# Side-chain edits in a minibinder against a DinB-like protein

## Target and site

The target is a DinB-like domain-containing protein from Anaerolineae. Its binding site is largely helical, running from I124 to A142, and is bordered by a loop carrying I35, A36 and N38 and by the C-terminal I155 and G156.

Target sequence: MNSFAEQQLPLLDMTLALRHELMPTLTDEDLAFQIAGNPTLGGILKQFAETEQQYADSFVTAKHDWSLTLEPELATSVEALKARYAQTEQAFKDKLSSLSEEDVANRIIDREHMQIPVSTQFHIYREAFLIYSAKIVVYLRAMGKEVPEQLTMWIG

The starting design is an 89-residue minibinder that meets this site mainly through helices 4 and 5.

Starting sequence: SDYFELFKELVDKSNDDNVRPIVWGMRTAYKEGFLTREEASSLAKRLLDKHRGDNPNLPNIFAIVNFFIELRDPKYYNEFLKVYDEIYP

Predicted starting complex, target first:
Amino acid sequence: MNSFAEQQLPLLDMTLALRHELMPTLTDEDLAFQIAGNPTLGGILKQFAETEQQYADSFVTAKHDWSLTLEPELATSVEALKARYAQTEQAFKDKLSSLSEEDVANRIIDREHMQIPVSTQFHIYREAFLIYSAKIVVYLRAMGKEVPEQLTMWIG
Amino acid sequence: SDYFELFKELVDKSNDDNVRPIVWGMRTAYKEGFLTREEASSLAKRLLDKHRGDNPNLPNIFAIVNFFIELRDPKYYNEFLKVYDEIYP
């Protein structure tokens, strides 16, 4: 495990706890909820998994594949989402941890319109995670559901 | 109200270093009854519009939107999603 992963993965776990607290509160019926002109809640949650996998893969391939999609059943099944999140979380941690110190220091990830170091790619994903969480809070409020305590502490 | 005009001036003069203190002040004034929901929504909208766009300060955007959400004004939910899409499409 490189020193960047050793320092940063414990902090990522605190962020992942937000999604772990959220998922048990949802039902498959909740996933159909839609704010007009936007994806369903299930669609947002599927995009969340796809984004996490895209970032995870990019550490190893040095390329961010914006076209990666996952199985359509994720948009309609809470159990499928939870199972997939376990896989994408582990893939993210394993792939970041697999990098040598030289890779972390020197690898440049091609995002098509910009090229950035591994550390910047990781920090952008931390921000993307919070943006997805923030969108989900909007959906929960629109649905009239309670927002889990951890989400309110980080996002509101 | 006098608080509305005070915060309007603070919003108009705001920068990345003082957005969150302004939001805290507006939240406190709203909870204490010194701002109406409509006034607070107007101020939050004004602050959001000033600070959204390319490469925004994310903690500032989250603070503004979270205050906005606390006002429970459903006509803005689409706008919050658009703001987030501007940042991470």

All structures and binding outcomes here come from computation, and none has been measured. Each trial edits the best design so far and is compared with it.

## The central contacts of helices 4 and 5

Trial 1 makes F62Y, and predicted affinity is lower. In binder helix 4, F62 rests against the target's L130, I131 and A134, whereas the tyrosine variant cannot be placed reliably. The added hydroxyl may be poorly accommodated on this nonpolar patch.

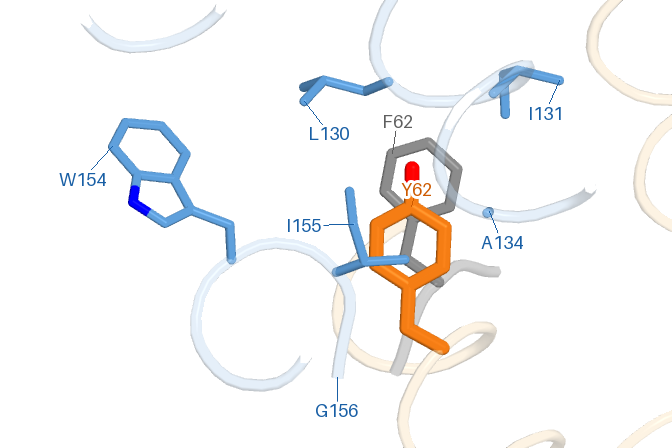
F62Y near target L130, I131 and A134, with the old side chain gray, the new one orange and target residues blue. Only one of the repeated predictions is pictured each time, with dashes for its possible hydrogen bonds; the discussion ignores those that don't recur across predictions.

In trial 2, L81F is predicted to be strongly deleterious. L81, in binder helix 5, sits among target I35, N38, K135, V138 and Y139. With phenylalanine the binding mode becomes uncertain, suggesting that this pocket is too tight for a ring.

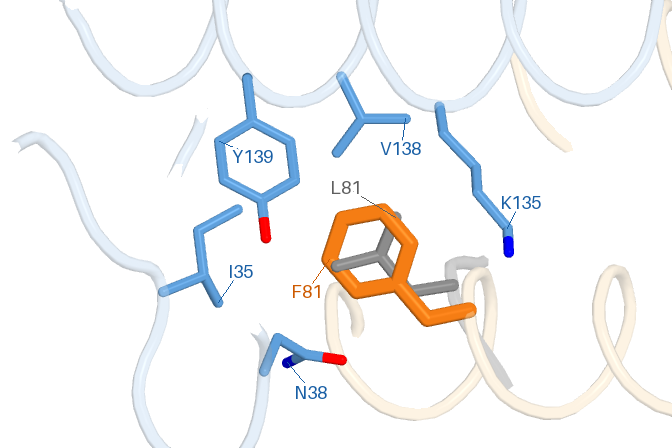
L81F among target I35, N38, K135, V138 and Y139.

Trial 3 tests N66S in helix 4, with a neutral predicted effect. Serine keeps asparagine's contact with target G156 and adds a hydrogen bond to its backbone. That bond brings no evident benefit, and N66 stays.

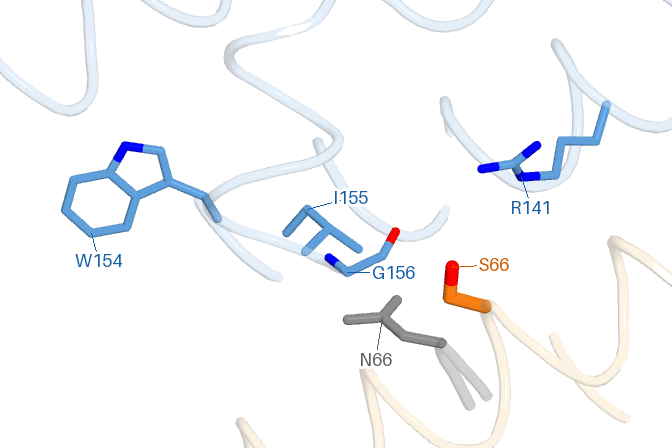
N66S near target R141, I155 and G156.

For F62L, in trial 4, the predicted effect is negative, and no dependable bound structure emerges. Leucine is still hydrophobic, so that property alone seems insufficient to replace the ring against target L130, I131 and A134.

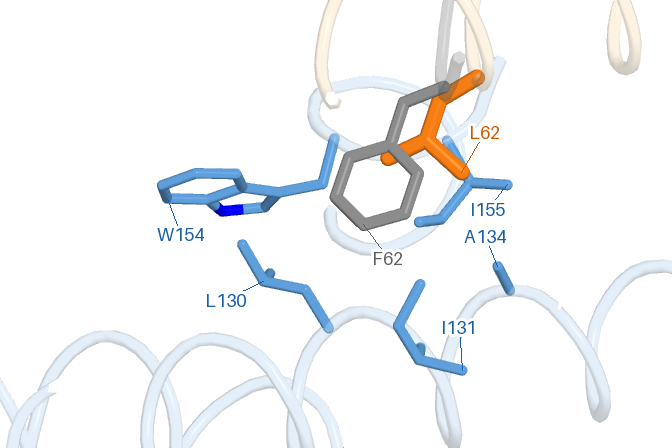
F62L facing target L130, I131 and A134.

Trial 5, L81I, leaves predicted affinity about the same. Isoleucine touches the same target residues as leucine, consistent with a pocket that accepts aliphatic side chains of this size. Elsewhere, binder L58 reaches target I131, while binder N78 loses its hydrogen bond to the A36 backbone. L81 is retained.

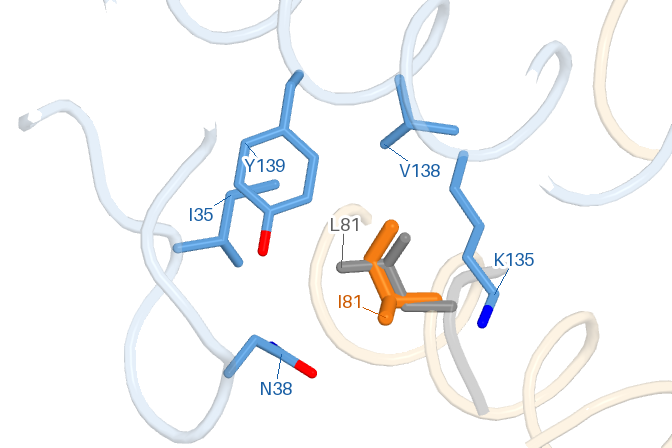
L81I surrounded by target I35, N38, K135, V138 and Y139.

D85N, in trial 6, is predicted to be neutral. The salt bridge from helix 5 to target K135 becomes a hydrogen bond, so the charge appears dispensable when a polar partner remains. Binder Y84 also gains target V138, and binder Y88 trades I124 for T51 and Y132. The starting design remains the best so far.

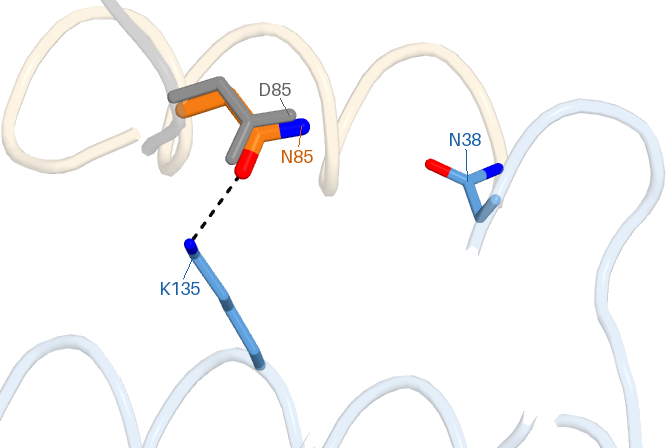
D85N beside target N38 and K135.

## The R141 edge and the hydrophobic core

Trial 7 introduces I69A in helix 4, and predicted affinity is higher. Alanine touches target R141 just as isoleucine does, and binder Y88 loses contact with target I124. These contacts do not explain the gain, although a smaller side chain might leave the arginine more room. I69A is carried forward.

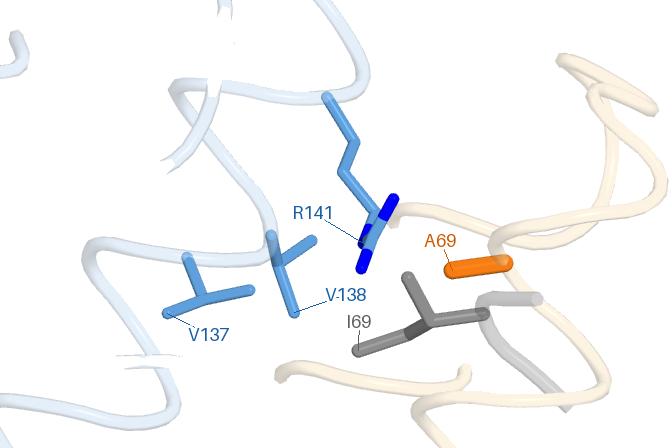
I69A near target V137, V138 and R141.

Trial 8 combines F62K/Y77F/L81Y/Y88A, with a strongly negative predicted effect and no reliable placement on the target. The edits put a charge at the nonpolar patch, remove a hydroxyl near target I35 and A142, enlarge residue 81, and delete the ring lying against target A128 and I131. Several could be harmful, and their effects cannot be separated.

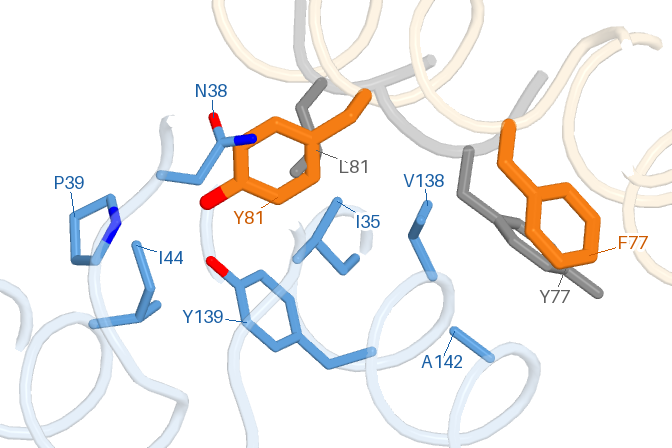
L81Y and Y77F, laid onto the earlier design's pose, near target I35, N38, V138, Y139 and A142.

With L81K in trial 9, predicted affinity is much lower. Leucine's contacts give way to an uncertain binding mode. Lysine would bring a positive charge into a largely nonpolar pocket next to target K135, which is probably costly.

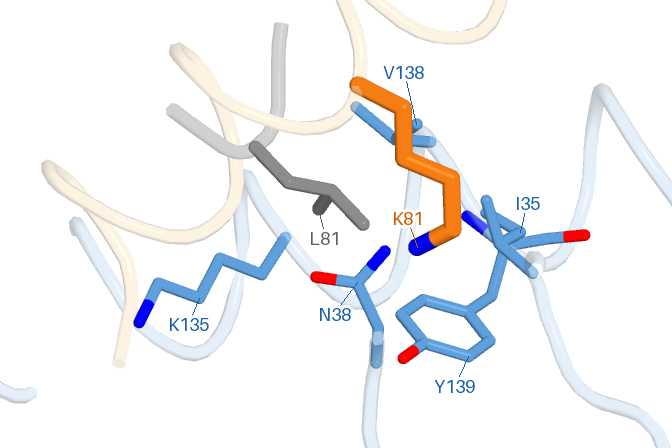
L81K, laid onto the earlier design's pose, among target I35, N38, K135, V138 and Y139.

Trial 10 makes F62M, which is predicted to be neutral. Phenylalanine now touches target L130, I131, A134 and I155, and methionine keeps only I155. New contacts from binder L58 to target I131 and binder E70 to target R141 may compensate, and methionine's flexibility may let it fit where leucine does not. F62 stays.

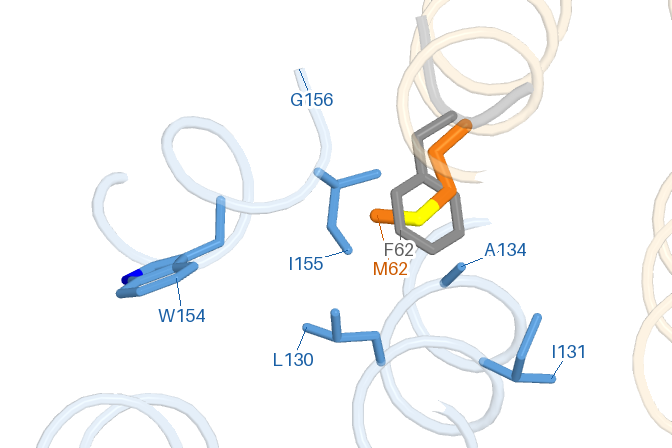
F62M near target L130, I131, A134 and I155.

In trial 11, R72Q is predicted to be beneficial. Arginine, in the loop after binder helix 4, only grazes target G144. Glutamine instead forms a hydrogen bond to the backbone of target R141, and binder E70 comes into contact with that residue. The new bond and the removal of a positive charge near R141 are both plausible causes. R72Q is kept.

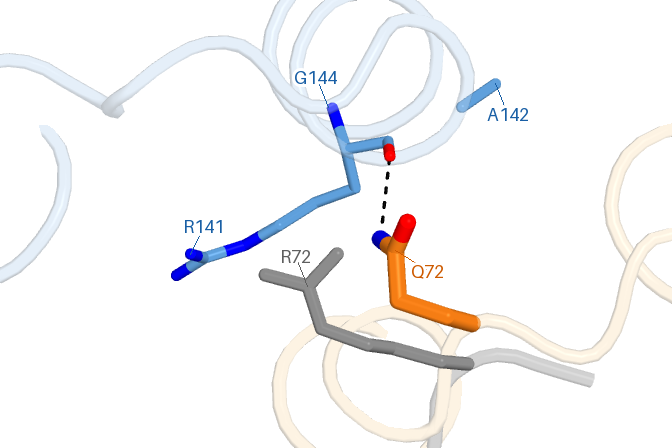
R72Q beside target R141, A142 and G144.

The predicted effect of N66T, in trial 12, is strongly negative. In the best design so far, N66 forms a hydrogen bond to target R141, whereas threonine touches only G156. Binder A69 and E70 also lose R141, including the E70 salt bridge. Threonine's branched side chain may disturb this cluster; the earlier, tolerated serine is unbranched and was tested before these bonds appeared.

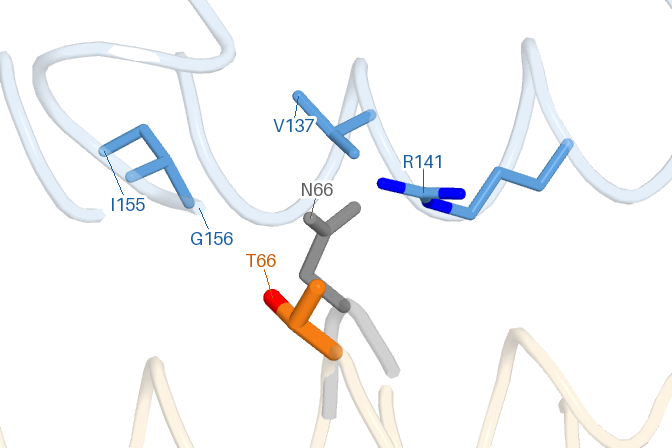
N66T near target V137, R141, I155 and G156.

## The I35–N38 loop and the neighboring helical face

Trial 13 makes N78S in helix 5, and the predicted effect is positive. Asparagine forms a hydrogen bond to target N38, while serine only brushes I35, A36 and N38. The contacts do not account for the improvement, though a shorter side chain may fit more easily beside this loop. N78S is carried forward.

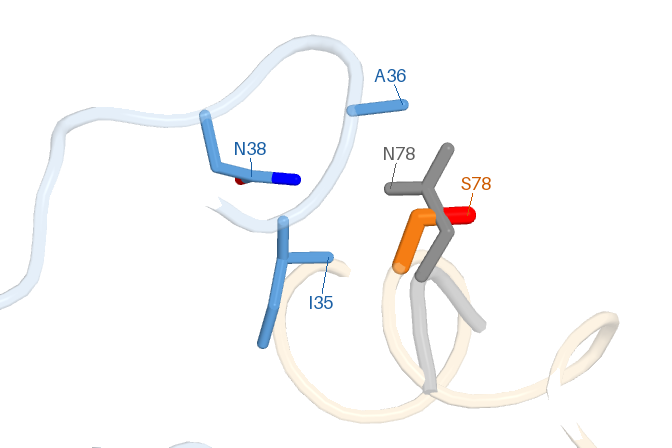
N78S against target I35, A36 and N38.

V65A, in trial 14, is predicted to be deleterious. Valine, in helix 4, makes marginal contact with target V138, and alanine has no consistent target contact. Binder Y88 gains a backbone hydrogen bond to target K135, but binder F62 loses L130, and the polar bonds from N66 and E70 to target R141 disappear. V65 may therefore help position its neighbors.

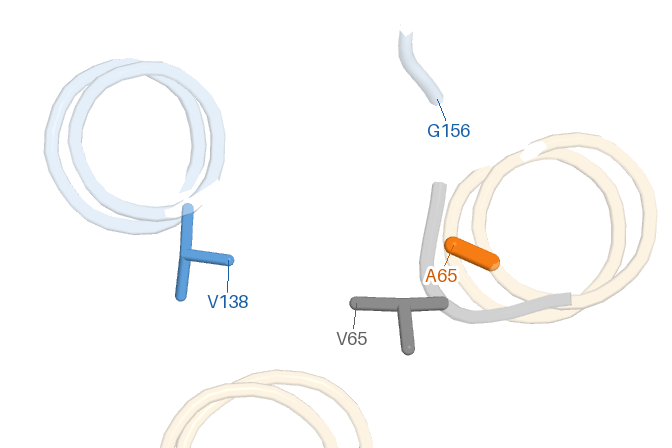
V65A near target V138 and G156.

Trial 15 combines P59E/Y77F/F80L/I87V, and predicted affinity is higher. Residue 59 has no lasting target contact before or after, though replacing proline could favor helix 4. In helix 5, F77 keeps target I35, R141 and A142 but loses V138, while L80 keeps V138 and V87 keeps I131. Binder Y88 gains target Y132, and binder P89 reaches I124 and A128. Smaller side chains may let this end settle closer, but no single edit can be credited. The whole set is kept.

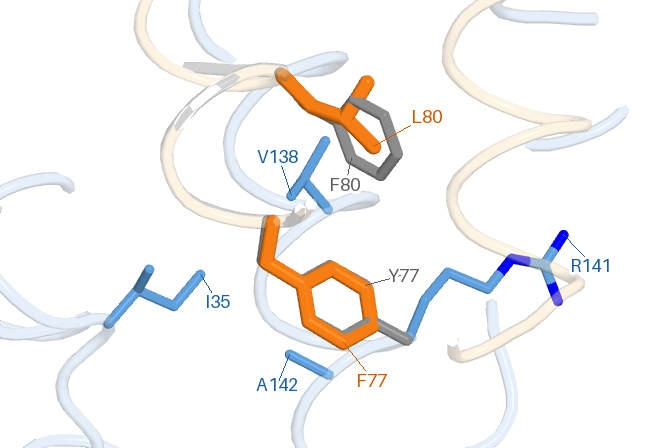
Y77F and F80L near target I35, V138, R141 and A142.

Trial 16 tests F62L in this updated background, and predicted affinity is lower. Leucine retains target L130 and I155 but loses I131 and A134. Binder F77 regains target V138, while N66 loses R141 and G156 and E70 loses its close contact with R141. Since methionine also gives up I131 and A134 without a penalty, leucine's shape and the disturbance around R141 are likelier explanations.

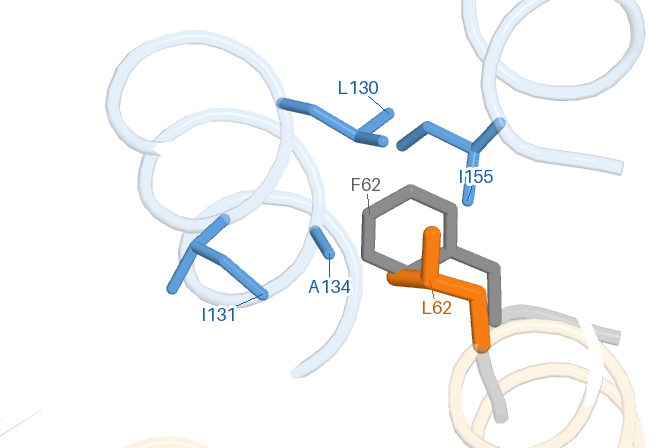
F62L beside target L130, I131, A134 and I155.

## The complete interface

The best design overall comes from trial 15 and carries P59E/I69A/R72Q/Y77F/N78S/F80L/I87V. Its predicted affinity is much higher than that of the starting design, and its interface is modelled with confidence. In this model, binder S78 forms hydrogen bonds to target N38 and the A36 backbone, and the backbone of binder P89 bonds to target R111.

Final sequence: SDYFELFKELVDKSNDDNVRPIVWGMRTAYKEGFLTREEASSLAKRLLDKHRGDNPNLENIFAIVNFFAELQDPKYFSELLKVYDEVYP

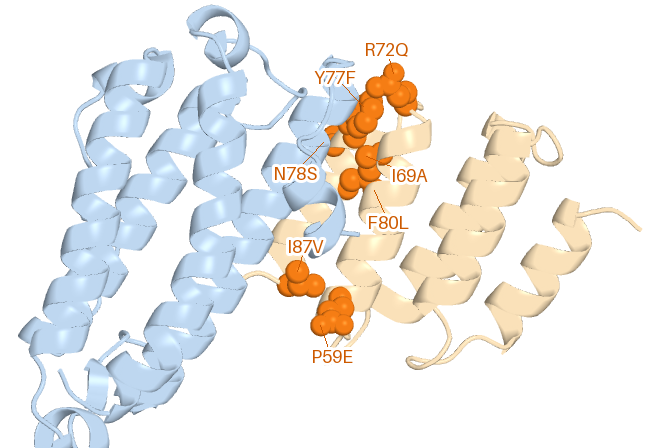
The final complex, with the target pale blue, the binder pale orange and side chains that differ from the start as orange spheres.

## What the target asks of a binder

The predictions favor a hydrophobic center with well-fitted side chains. Binder position 81 suits leucine or isoleucine in the pocket around target I35, V138 and Y139. Position 62 suits phenylalanine against target L130, I131, A134 and I155, with methionine tolerated. Binder L58, F77, L80, Y84, V87 and Y88 extend this surface, although their individual contributions are untested.

At the edges, the predictions favor polar partners for target R141, supplied by binder N66, E70 and Q72, with a small alanine at 69 and a supporting valine at 65. Serine is preferred to asparagine at 78, beside the target loop, and either aspartate or asparagine at 85 can pair with target K135.

The substitutions to avoid, according to these predictions, are phenylalanine or lysine at binder position 81, tyrosine or leucine at 62, threonine at 66 and alanine at 65.